Swapping residues in an antibody Fv against a bacterial SMI1/KNR4 family protein

The target is a bacterial SMI1/KNR4 family protein: MPKFDLYPPELLPDGFRYPPELIDIAASGEYVPVGQWWFIDANSKAGRLAYSMRGHDGRNLIPFAKVDDGRGDVACFDGSDRSGDPVVLMLVLDESGRSYSYRNFQEWMKAEAVNS

The starting Fv, numbered sequentially along each chain, is: VH: QVQLVESGGGVVRPGRSLRLSCAASGFTFSSYSMNWVRQAPGKGLEWVAYISSSGSSKYYRDSVKGRFTISRDDSKNTLYLQMNSLRTEDTAVYYCARSQQLEDSDGIKVPVIGVWGLGTTVTVSS VL: DIVMTQSPLSLSVTPGEPASISCRSSQSSASEFLGIFVDWYLQKPGHSPQLLIYLDDDRASGVPDRFSGSGSGTEYTLKISRVEAEDVGVYYCMQSLFFPKTFGQGTKLEIK

Structure prediction before any mutation:
């Protein structure tokens, strides 16, 4: 996976900071596998669509990855989390009613890396 | 079969209130975001209000903010629009509209207004 | 608010001939960076609106392939390759990426 862009500060909630680990991954240009998840390029159609869901969902979500394992979920940070180590919340776009979250980015990476 | 049926329209004087209802059937109502869209006689479509599937996120067009309230009762499969302080410019057919989760070519599902009710007519005149 | 401006506002077409409807958006700082997505609706005489095209260029279920959408930035187009009598009605574009959601003013399509 080549380099991908994160959303610029102009589009981020006040006080929100991306985890440093994600910033490093985005800038490196090296592929970092996380199961069947793909990091979202903010400059792509997928990035623009995922961002629009912030308004429709209402939870102040900041999308960063999409899974291709049949779930179709979008992993997001809680944009209201100002710690620099934000909670990961799932945007579940099907009718399943699934709801799940991870304490932070590292816990998401660890848990989802073993899913296949 | 997916159905949306609006009711509660009528003729009222300016300054009065009406409550519109939209009865939903044929789908899991609680899973979908909903909209109200109106159309004044001989005019185009005008989006009025939105409510998310959870009910936690609501948006309104500027001309109705503070006067109209969108709400939902998932136990009754019903969408509501409470319209207070009605004005003559609120005269329109009001449509209940459901978002569909539609997939773009990159596999992202987004809510697109895809199911419309039959409409209910609101006339505000002195 | 993002203003959607349709042209033409009225269109008279000979059956079997193509038709084209344009929709132009205003911009905000956010829409300049993110772009918009445009959905297209047809309201047939005496009926509720129906979705034709979503997310610029995807056809809704059951919509004939003579309908196509295109565009980017501020300019979007709905094309009908061969107009049929059942295509009569008023066509609306709508942007839904930003609240408030906004429609164009409509384009009435008639058969010559």
């Amino acid at each position: 996976m080549p380099k991908f862009d994160l959303y610029p500060p102009e589009l981020l909630p006040d006080g929100f900071r991306y985890p440093p680990e994600l910033i490093d991954i985005a800038a490196s240009g090296e592929y970092v596998p996380v199961g069947q998840w793909w990091f979202i390029d903010a400059n792509s159609k997928a990035g623009r669509l995922a961002y629009s869901m912030r308004g429709h969902d209402g939870r102040n979500l900041i999308p960063f990855a999409k899974v291709d394992d049949g779930r179709g979920d979008v992993a997001c940070f809680d944009g209201s989390d100002r710690s620099g180590d934000p909670v990961v919340l799932m945007l579940v776009l099907d009718e399943s009613g699934r709801s799940y979250s991870y304490r932070n980015f590292q816990e998401w990476m660890k848990a989802e890396a073993v899913n296949s | 079969q997916v159905q949306l049926v609006e009711s509660g329209g009528g003729v009222v004087r300016p300054g009065r209130s009406l409550r519109l209802s939209c009865a939903a059937s044929g789908f899991t109502f609680s899973s979908y975001s909903m909209n109200w869209v109106r159309q004044a006689p001989g005019k185009g479509l005008e989006w009025v209000a939105y409510i998310s599937s959870s009910g936690s996120s609501k948006y309104y067009r500027d001309s109705v903010k503070g006067r109209f309230t969108i709400s939902r009762d998932d136990s009754k499969n019903t969408l509501y629009l409470q319209m207070n302080s009605l004005r003559t410019e609120d005269t329109a057919v009001y449509y209940c509209a459901r978002s569909q989760q539609l997939e773009d070519s990159d596999g992202i599902k987004v809510p697109v207004i895809g199911v419309w009710g039959l409409g209910t007519t609101v006339t505000v005149s002195s | 608010d993002i203003v959607m401006t349709q042209s033409p506002l009225s269109l008279s077409v000979t059956p079997g001939e193509p038709a084209s409807i344009s929709c132009r958006s205003s911009q905000s700082s956010a829409s300049e960076f993110l772009g918009i997505f445009v959905d297209w609706y047809l309201q047939k005489p005496g009926h509720s609106p129906q979705l034709l095209i979503y997310l610029d260029d995807d056809r809704a279920s059951g919509v004939p392939d003579r309908f196509s959408g295109s565009g980017s930035g501020t300019e979007y187009t709905l094309k009908i390759s061969r107009v049929e009598a059942e295509d009569v009605g008023v066509y609306y574009c709508m942007q839904s990426l930003f609240f408030p959601k906004t429609f164009g003013q409509g384009t009435k399509l008639e058969i010559k």

Every structure and binding outcome here is a prediction, with no measurement behind it.

The first variant is heavy S52G + light L55D. Heavy S52 grazes target H56 and D57, and light L55 rests against target L49. With these swaps, predicted binding is down relative to the starting design, which remains the lead. No reliable pose emerges, but putting a charge beside a target leucine probably spoils a hydrophobic contact.

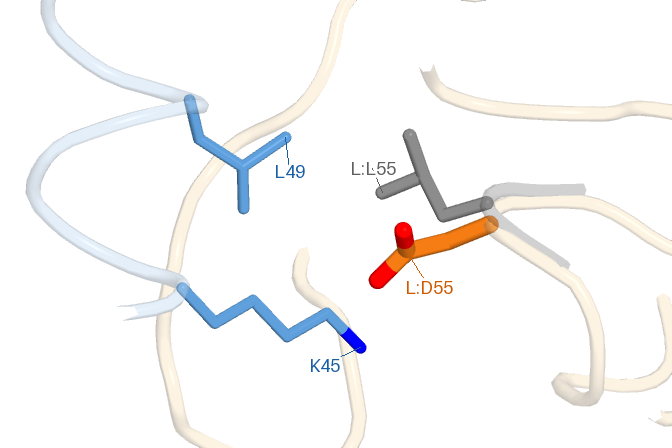
Light L55D laid onto the earlier pose near target K45 and L49, with the old side chain gray, the new one orange and target residues blue. Each close-up shows one of several predicted models, with close polar atoms joined by dashes; the discussion ignores those that don't recur across predictions.

Next comes heavy Y50P+D104E+S105N + light L55D. Heavy Y50 hydrogen-bonds to the backbone of target H56, heavy D104 lies against target K45 and L49, and heavy S105 skims K45. This set seems to hurt predicted binding. Again the pose is uncertain. Proline cannot supply tyrosine's hydrogen bond, though the repeated light L55D could also be responsible.

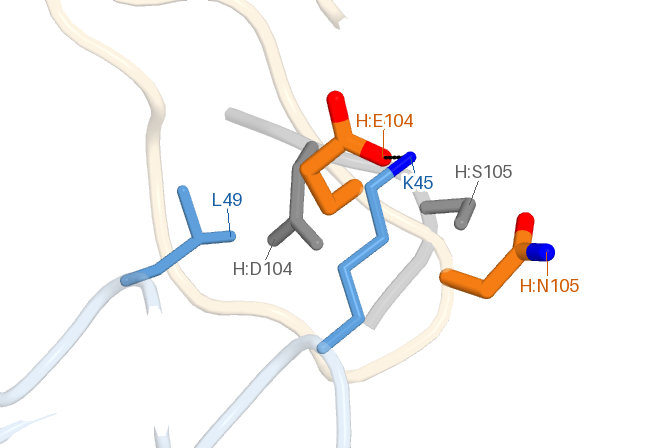
Heavy D104E+S105N beside target K45 and L49.

Now consider heavy Q101M+D104T+K109Y + light G35E. Heavy Q101 brushes target L93, heavy K109 leans on it, heavy D104 meets target K45 and L49, and light G35 scarcely reaches target R48. By prediction, this Fv may well bind far more avidly, and it becomes the current lead.

Heavy M101 now lies against target L93 and D94, heavy T104 keeps target K45, and heavy Y109 covers target G70 and G72. Light E35 forms a salt bridge with target R48 and a backbone hydrogen bond to target S52, while light L34 lets go of target L11 and R48. The charge pair and the added nonpolar packing are plausible causes, but no swap can be credited alone.

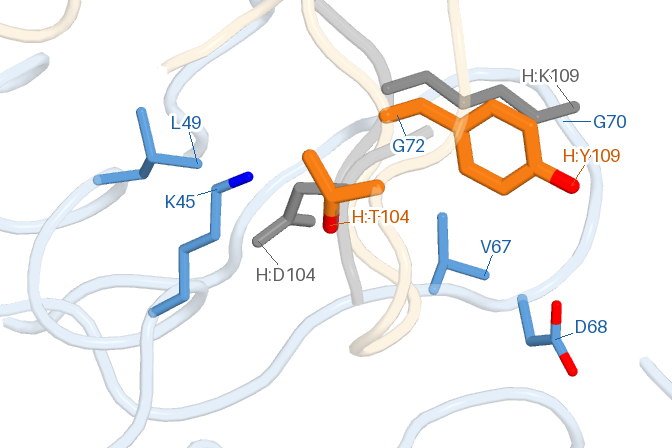
Heavy K109Y+D104T with target K45, L49, D68, G70 and G72, the old binder laid onto the new pose.

On that lead, the next variant is heavy S54Y + light L55Q. Heavy S54 grazes target E95 and S96, while light L55 touches target L49 and makes a backbone hydrogen bond to target K45. Computed binding is sharply down against the current lead. There is no dependable pose, but another polar replacement for light L55 fits the idea that target L49 prefers a nonpolar partner.

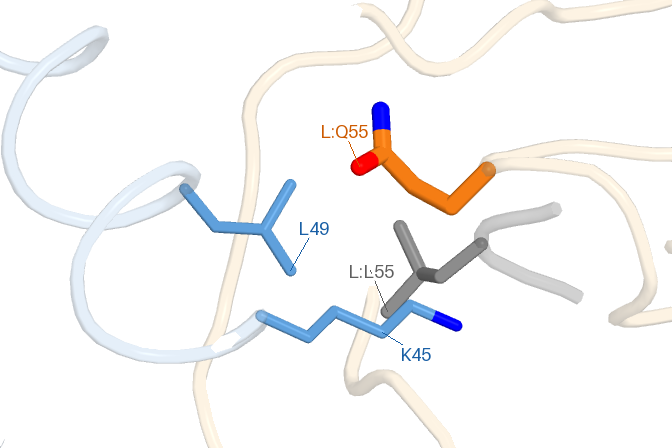
Light L55Q beside target K45 and L49.

Light L55Y+D57E changes the same leucine along with an aspartate that forms a salt bridge with target K45. The pair appears to hurt modelled binding. Light Y55 still contacts target K45 and L49, but light E57 has no stable partner, and light D56 takes over the bridge. Heavy D106 and light F37 lose their packing against target K45, so the larger side chains may disturb their neighbors' fit.

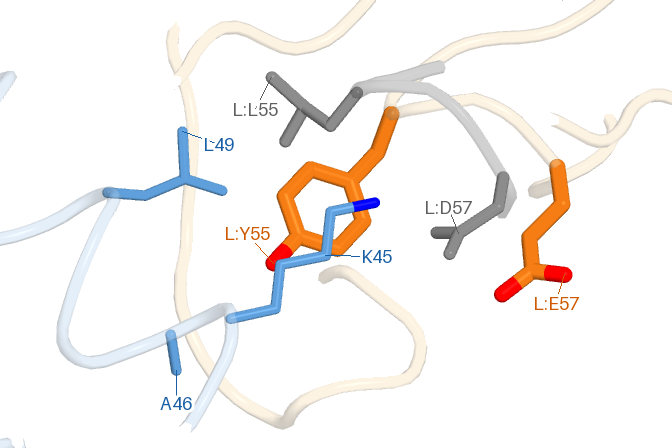
Light L55Y+D57E with target K45, A46 and L49.

Light A30F+S31K alters two CDR-L1 residues with no lasting target contact. With these swaps, the Fv may well bind more avidly in the prediction, and it becomes the current lead. Neither new residue settles on the target, though light L34 gains contact with target Y51 and light F37 loses target K45. The contacts do not explain the gain, which could be an indirect effect on loop shape.

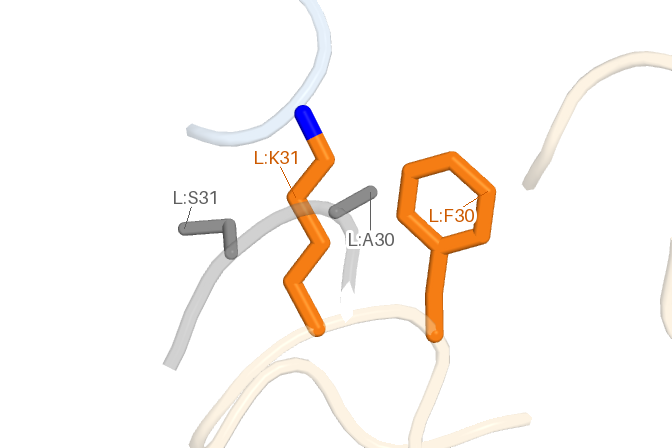
Light S31K+A30F, with no target residue close enough to draw.

The next variant is heavy T104E+Y109R + light F33R+Y54L. Heavy T104 touches target K45, heavy Y109 covers target G70 and G72, light F33 sits against target L11 and Y51, and light Y54, in the framework, skims target K45. Predicted binding is far below that of the current lead. The pose moves, heavy R109 meets target L93, and the other new residues hold no steady contact. Replacing interface aromatics with flexible, charged side chains probably costs useful packing.

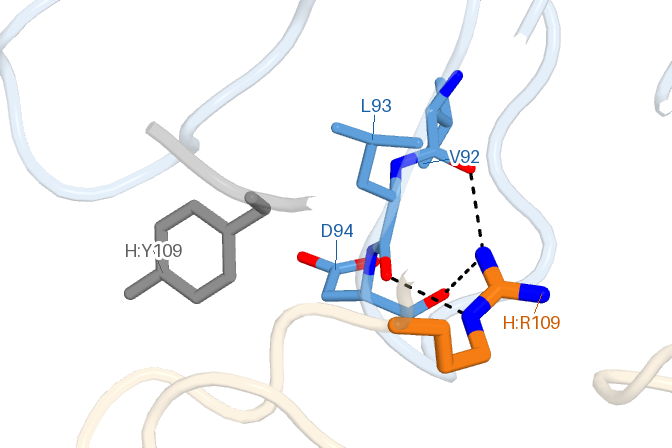
Heavy Y109R with target V92, L93 and D94, the old binder laid onto the new pose.

Heavy I108V+P111L changes CDR-H3. Heavy I108 nestles among target A46, L49, A50 and K66, while heavy P111 brushes target M53 and L93. The swaps seem to hurt computed binding badly. In a shifted pose, heavy V108 reaches only target A46 and L49, and heavy L111 meets target H56. Valine may underfill this largely hydrophobic patch, and losing proline may loosen the loop.

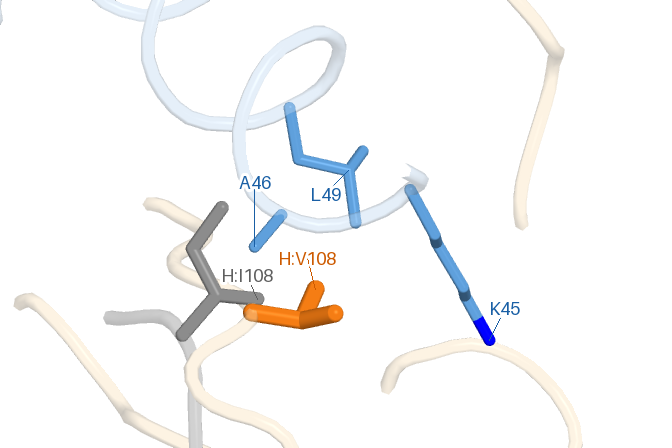
Heavy I108V with target K45, A46 and L49, the old binder laid onto the new pose.

Take heavy G107H + light D57I+D58E. Heavy G107 makes a backbone hydrogen bond to target K66, and light D57 and D58 form salt bridges with target K45. The modelled Fv may well bind much less avidly than the current lead. The pose changes, heavy H107 only grazes target K66, and neither light replacement holds the target. Glutamate keeps the charge yet loses the bridge, suggesting that geometry matters too.

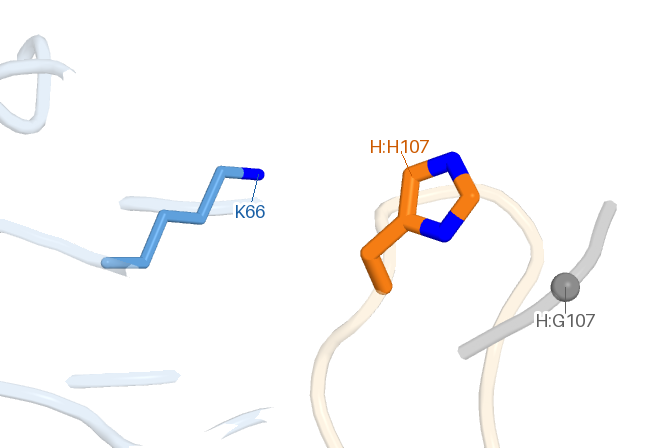
Heavy G107H with target K66, the old binder laid onto the new pose.

In light L34T+E35D, the outgoing leucine touches target Y51 and S52, and the glutamate pairs with target R48. Expected binding is steeply down against the current lead. Light D35 preserves the glutamate's contacts, but light T34 loses target Y51, and light F98 loses target S52. Reduced packing along this helix is the likelier cause, although the swaps are not tested separately.

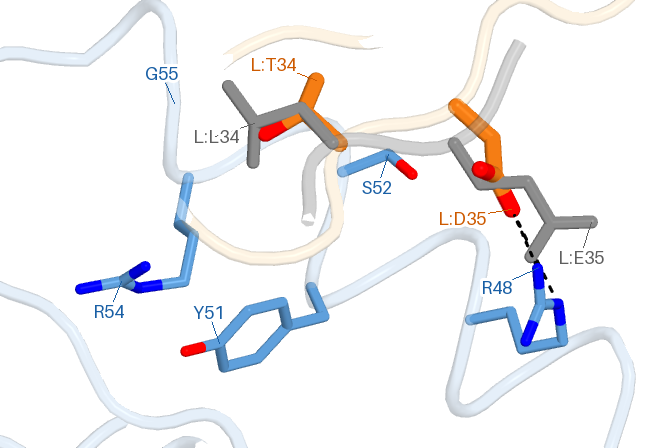
Light E35D+L34T with target R48, Y51, S52, R54 and G55.

Next is heavy M101L + light F33G+L34G+L97I. Heavy M101 contacts target L93 and D94, light F33 and L34 together cover target L11, Y51 and S52, and light L97 meets target M53 and H56. This combination seems very damaging to predicted binding. The pose shifts, heavy L101 touches target L93 and E95, and light I97 keeps the old contacts. The glycines hardly reach the target, again suggesting that CDR-L1 needs nonpolar bulk here.

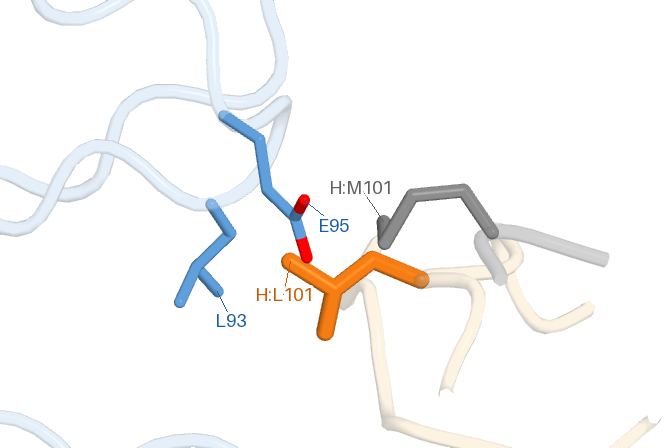
Heavy M101L with target L93 and E95, the old binder laid onto the new pose.

Consider heavy S54Q+D106Y + light F33Y. Heavy S54 skims target E95 and S96, heavy D106 hydrogen-bonds to the backbone of target K45 and A46, and light F33 rests on target L11 and Y51. By computation, this variant may well bind less avidly than the current lead. In an altered pose, heavy Q54 brushes target G97, and light Y33 leaves target Y51 for Y7, P8 and A42 while keeping L11. Heavy Y106 packs against the helix and hydrogen-bonds to target K45, but the backbone bonds are gone. Aspartate probably suits the exposed amides at the start of this helix better.

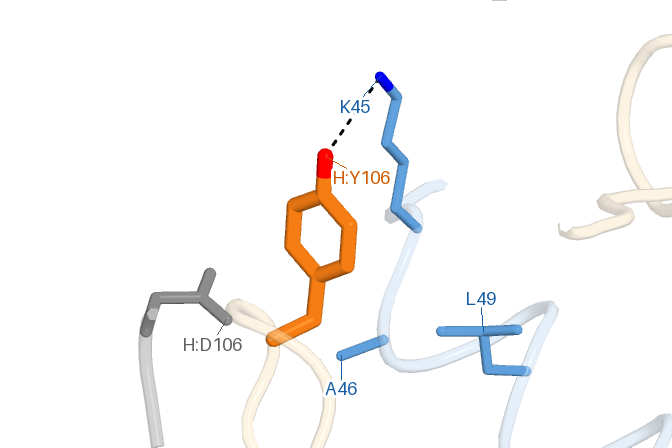
Heavy D106Y with target K45, A46 and L49, the old binder laid onto the new pose.

In heavy S57K+E103K+I108L, the old serine grazes target E95, the glutamate sits near the like charge of target D68, and the isoleucine contacts target A46, L49, A50 and K66. Predicted binding is up, and this variant becomes the current lead. Heavy K103 forms a salt bridge with target D68, heavy L108 adds target L93 to its contacts, and heavy K57 only brushes target H56 and E95. Heavy Y109 also gains packing against target D68. Turning repulsion into attraction likely helps, as may the broader hydrophobic contact.

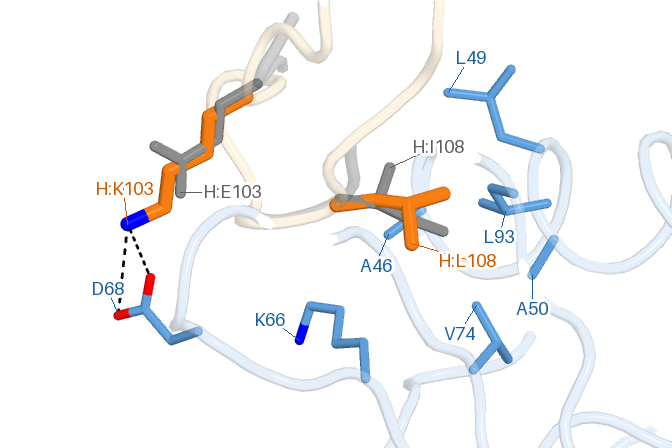
Heavy I108L+E103K with target A46, L49, A50, K66, D68 and L93.

Heavy D106Y+P111F replaces the aspartate bonded to the backbone of target K45 and A46, and a proline now resting on target M53 and L93. The pair seems to weaken modelled binding greatly against the current lead. Heavy Y106 keeps the packing without the hydrogen bonds, and heavy F111 meets target L93 and D94 but loses M53. Both swaps echo earlier losses, suggesting that added bulk cannot replace aspartate's bonds or proline's rigidity.

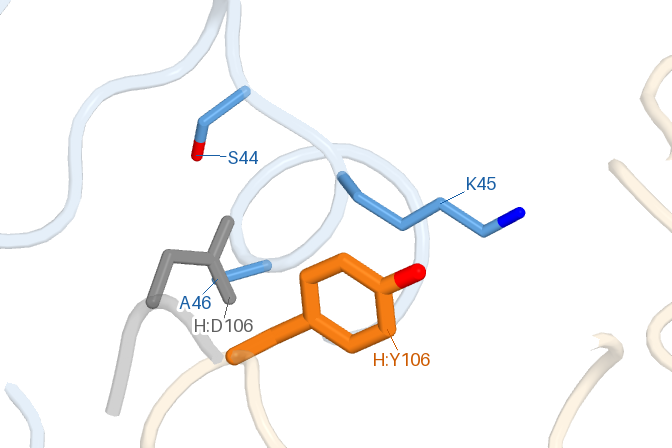
Heavy D106Y with target S44, K45 and A46.

The best design overall carries heavy S57K+Q101M+E103K+D104T+I108L+K109Y + light A30F+S31K+G35E and is predicted to bind far better than the start: VH: QVQLVESGGGVVRPGRSLRLSCAASGFTFSSYSMNWVRQAPGKGLEWVAYISSSGSKKYYRDSVKGRFTISRDDSKNTLYLQMNSLRTEDTAVYYCARSQMLKTSDGLYVPVIGVWGLGTTVTVSS VL: DIVMTQSPLSLSVTPGEPASISCRSSQSSFKEFLEIFVDWYLQKPGHSPQLLIYLDDDRASGVPDRFSGSGSGTEYTLKISRVEAEDVGVYYCMQSLFFPKTFGQGTKLEIK

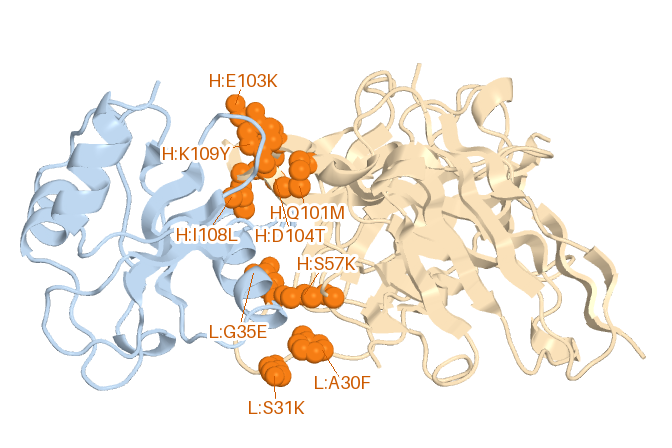
The whole final complex, with the target pale blue, the binder pale orange and side chains that differ from the start as orange spheres.

The predictions favor an interface carried by heavy CDR-H3 and the light loops, with charges matched to the target: light D57 and D58 for target K45, light E35 for target R48, and heavy K103 for target D68. They favor nonpolar side chains alongside these: heavy L108 and light L55 and F37 around target L49, heavy M101 and P111 at target L93, light L97 at target M53, and light F33 and L34 at target Y51. Heavy D106 supplies a short hydrogen-bond acceptor for the start of the target helix, and heavy Y109 an aromatic ring for the loop at target D68 and G70.

Because the swaps come in groups, each preference is an inference. On that evidence, the predictions favor avoiding polar residues at light 55, small or charged ones at light 33 and 34, a shorter side chain at heavy 108, extra bulk at heavy 106, 107 and 111, and an acid facing target D68.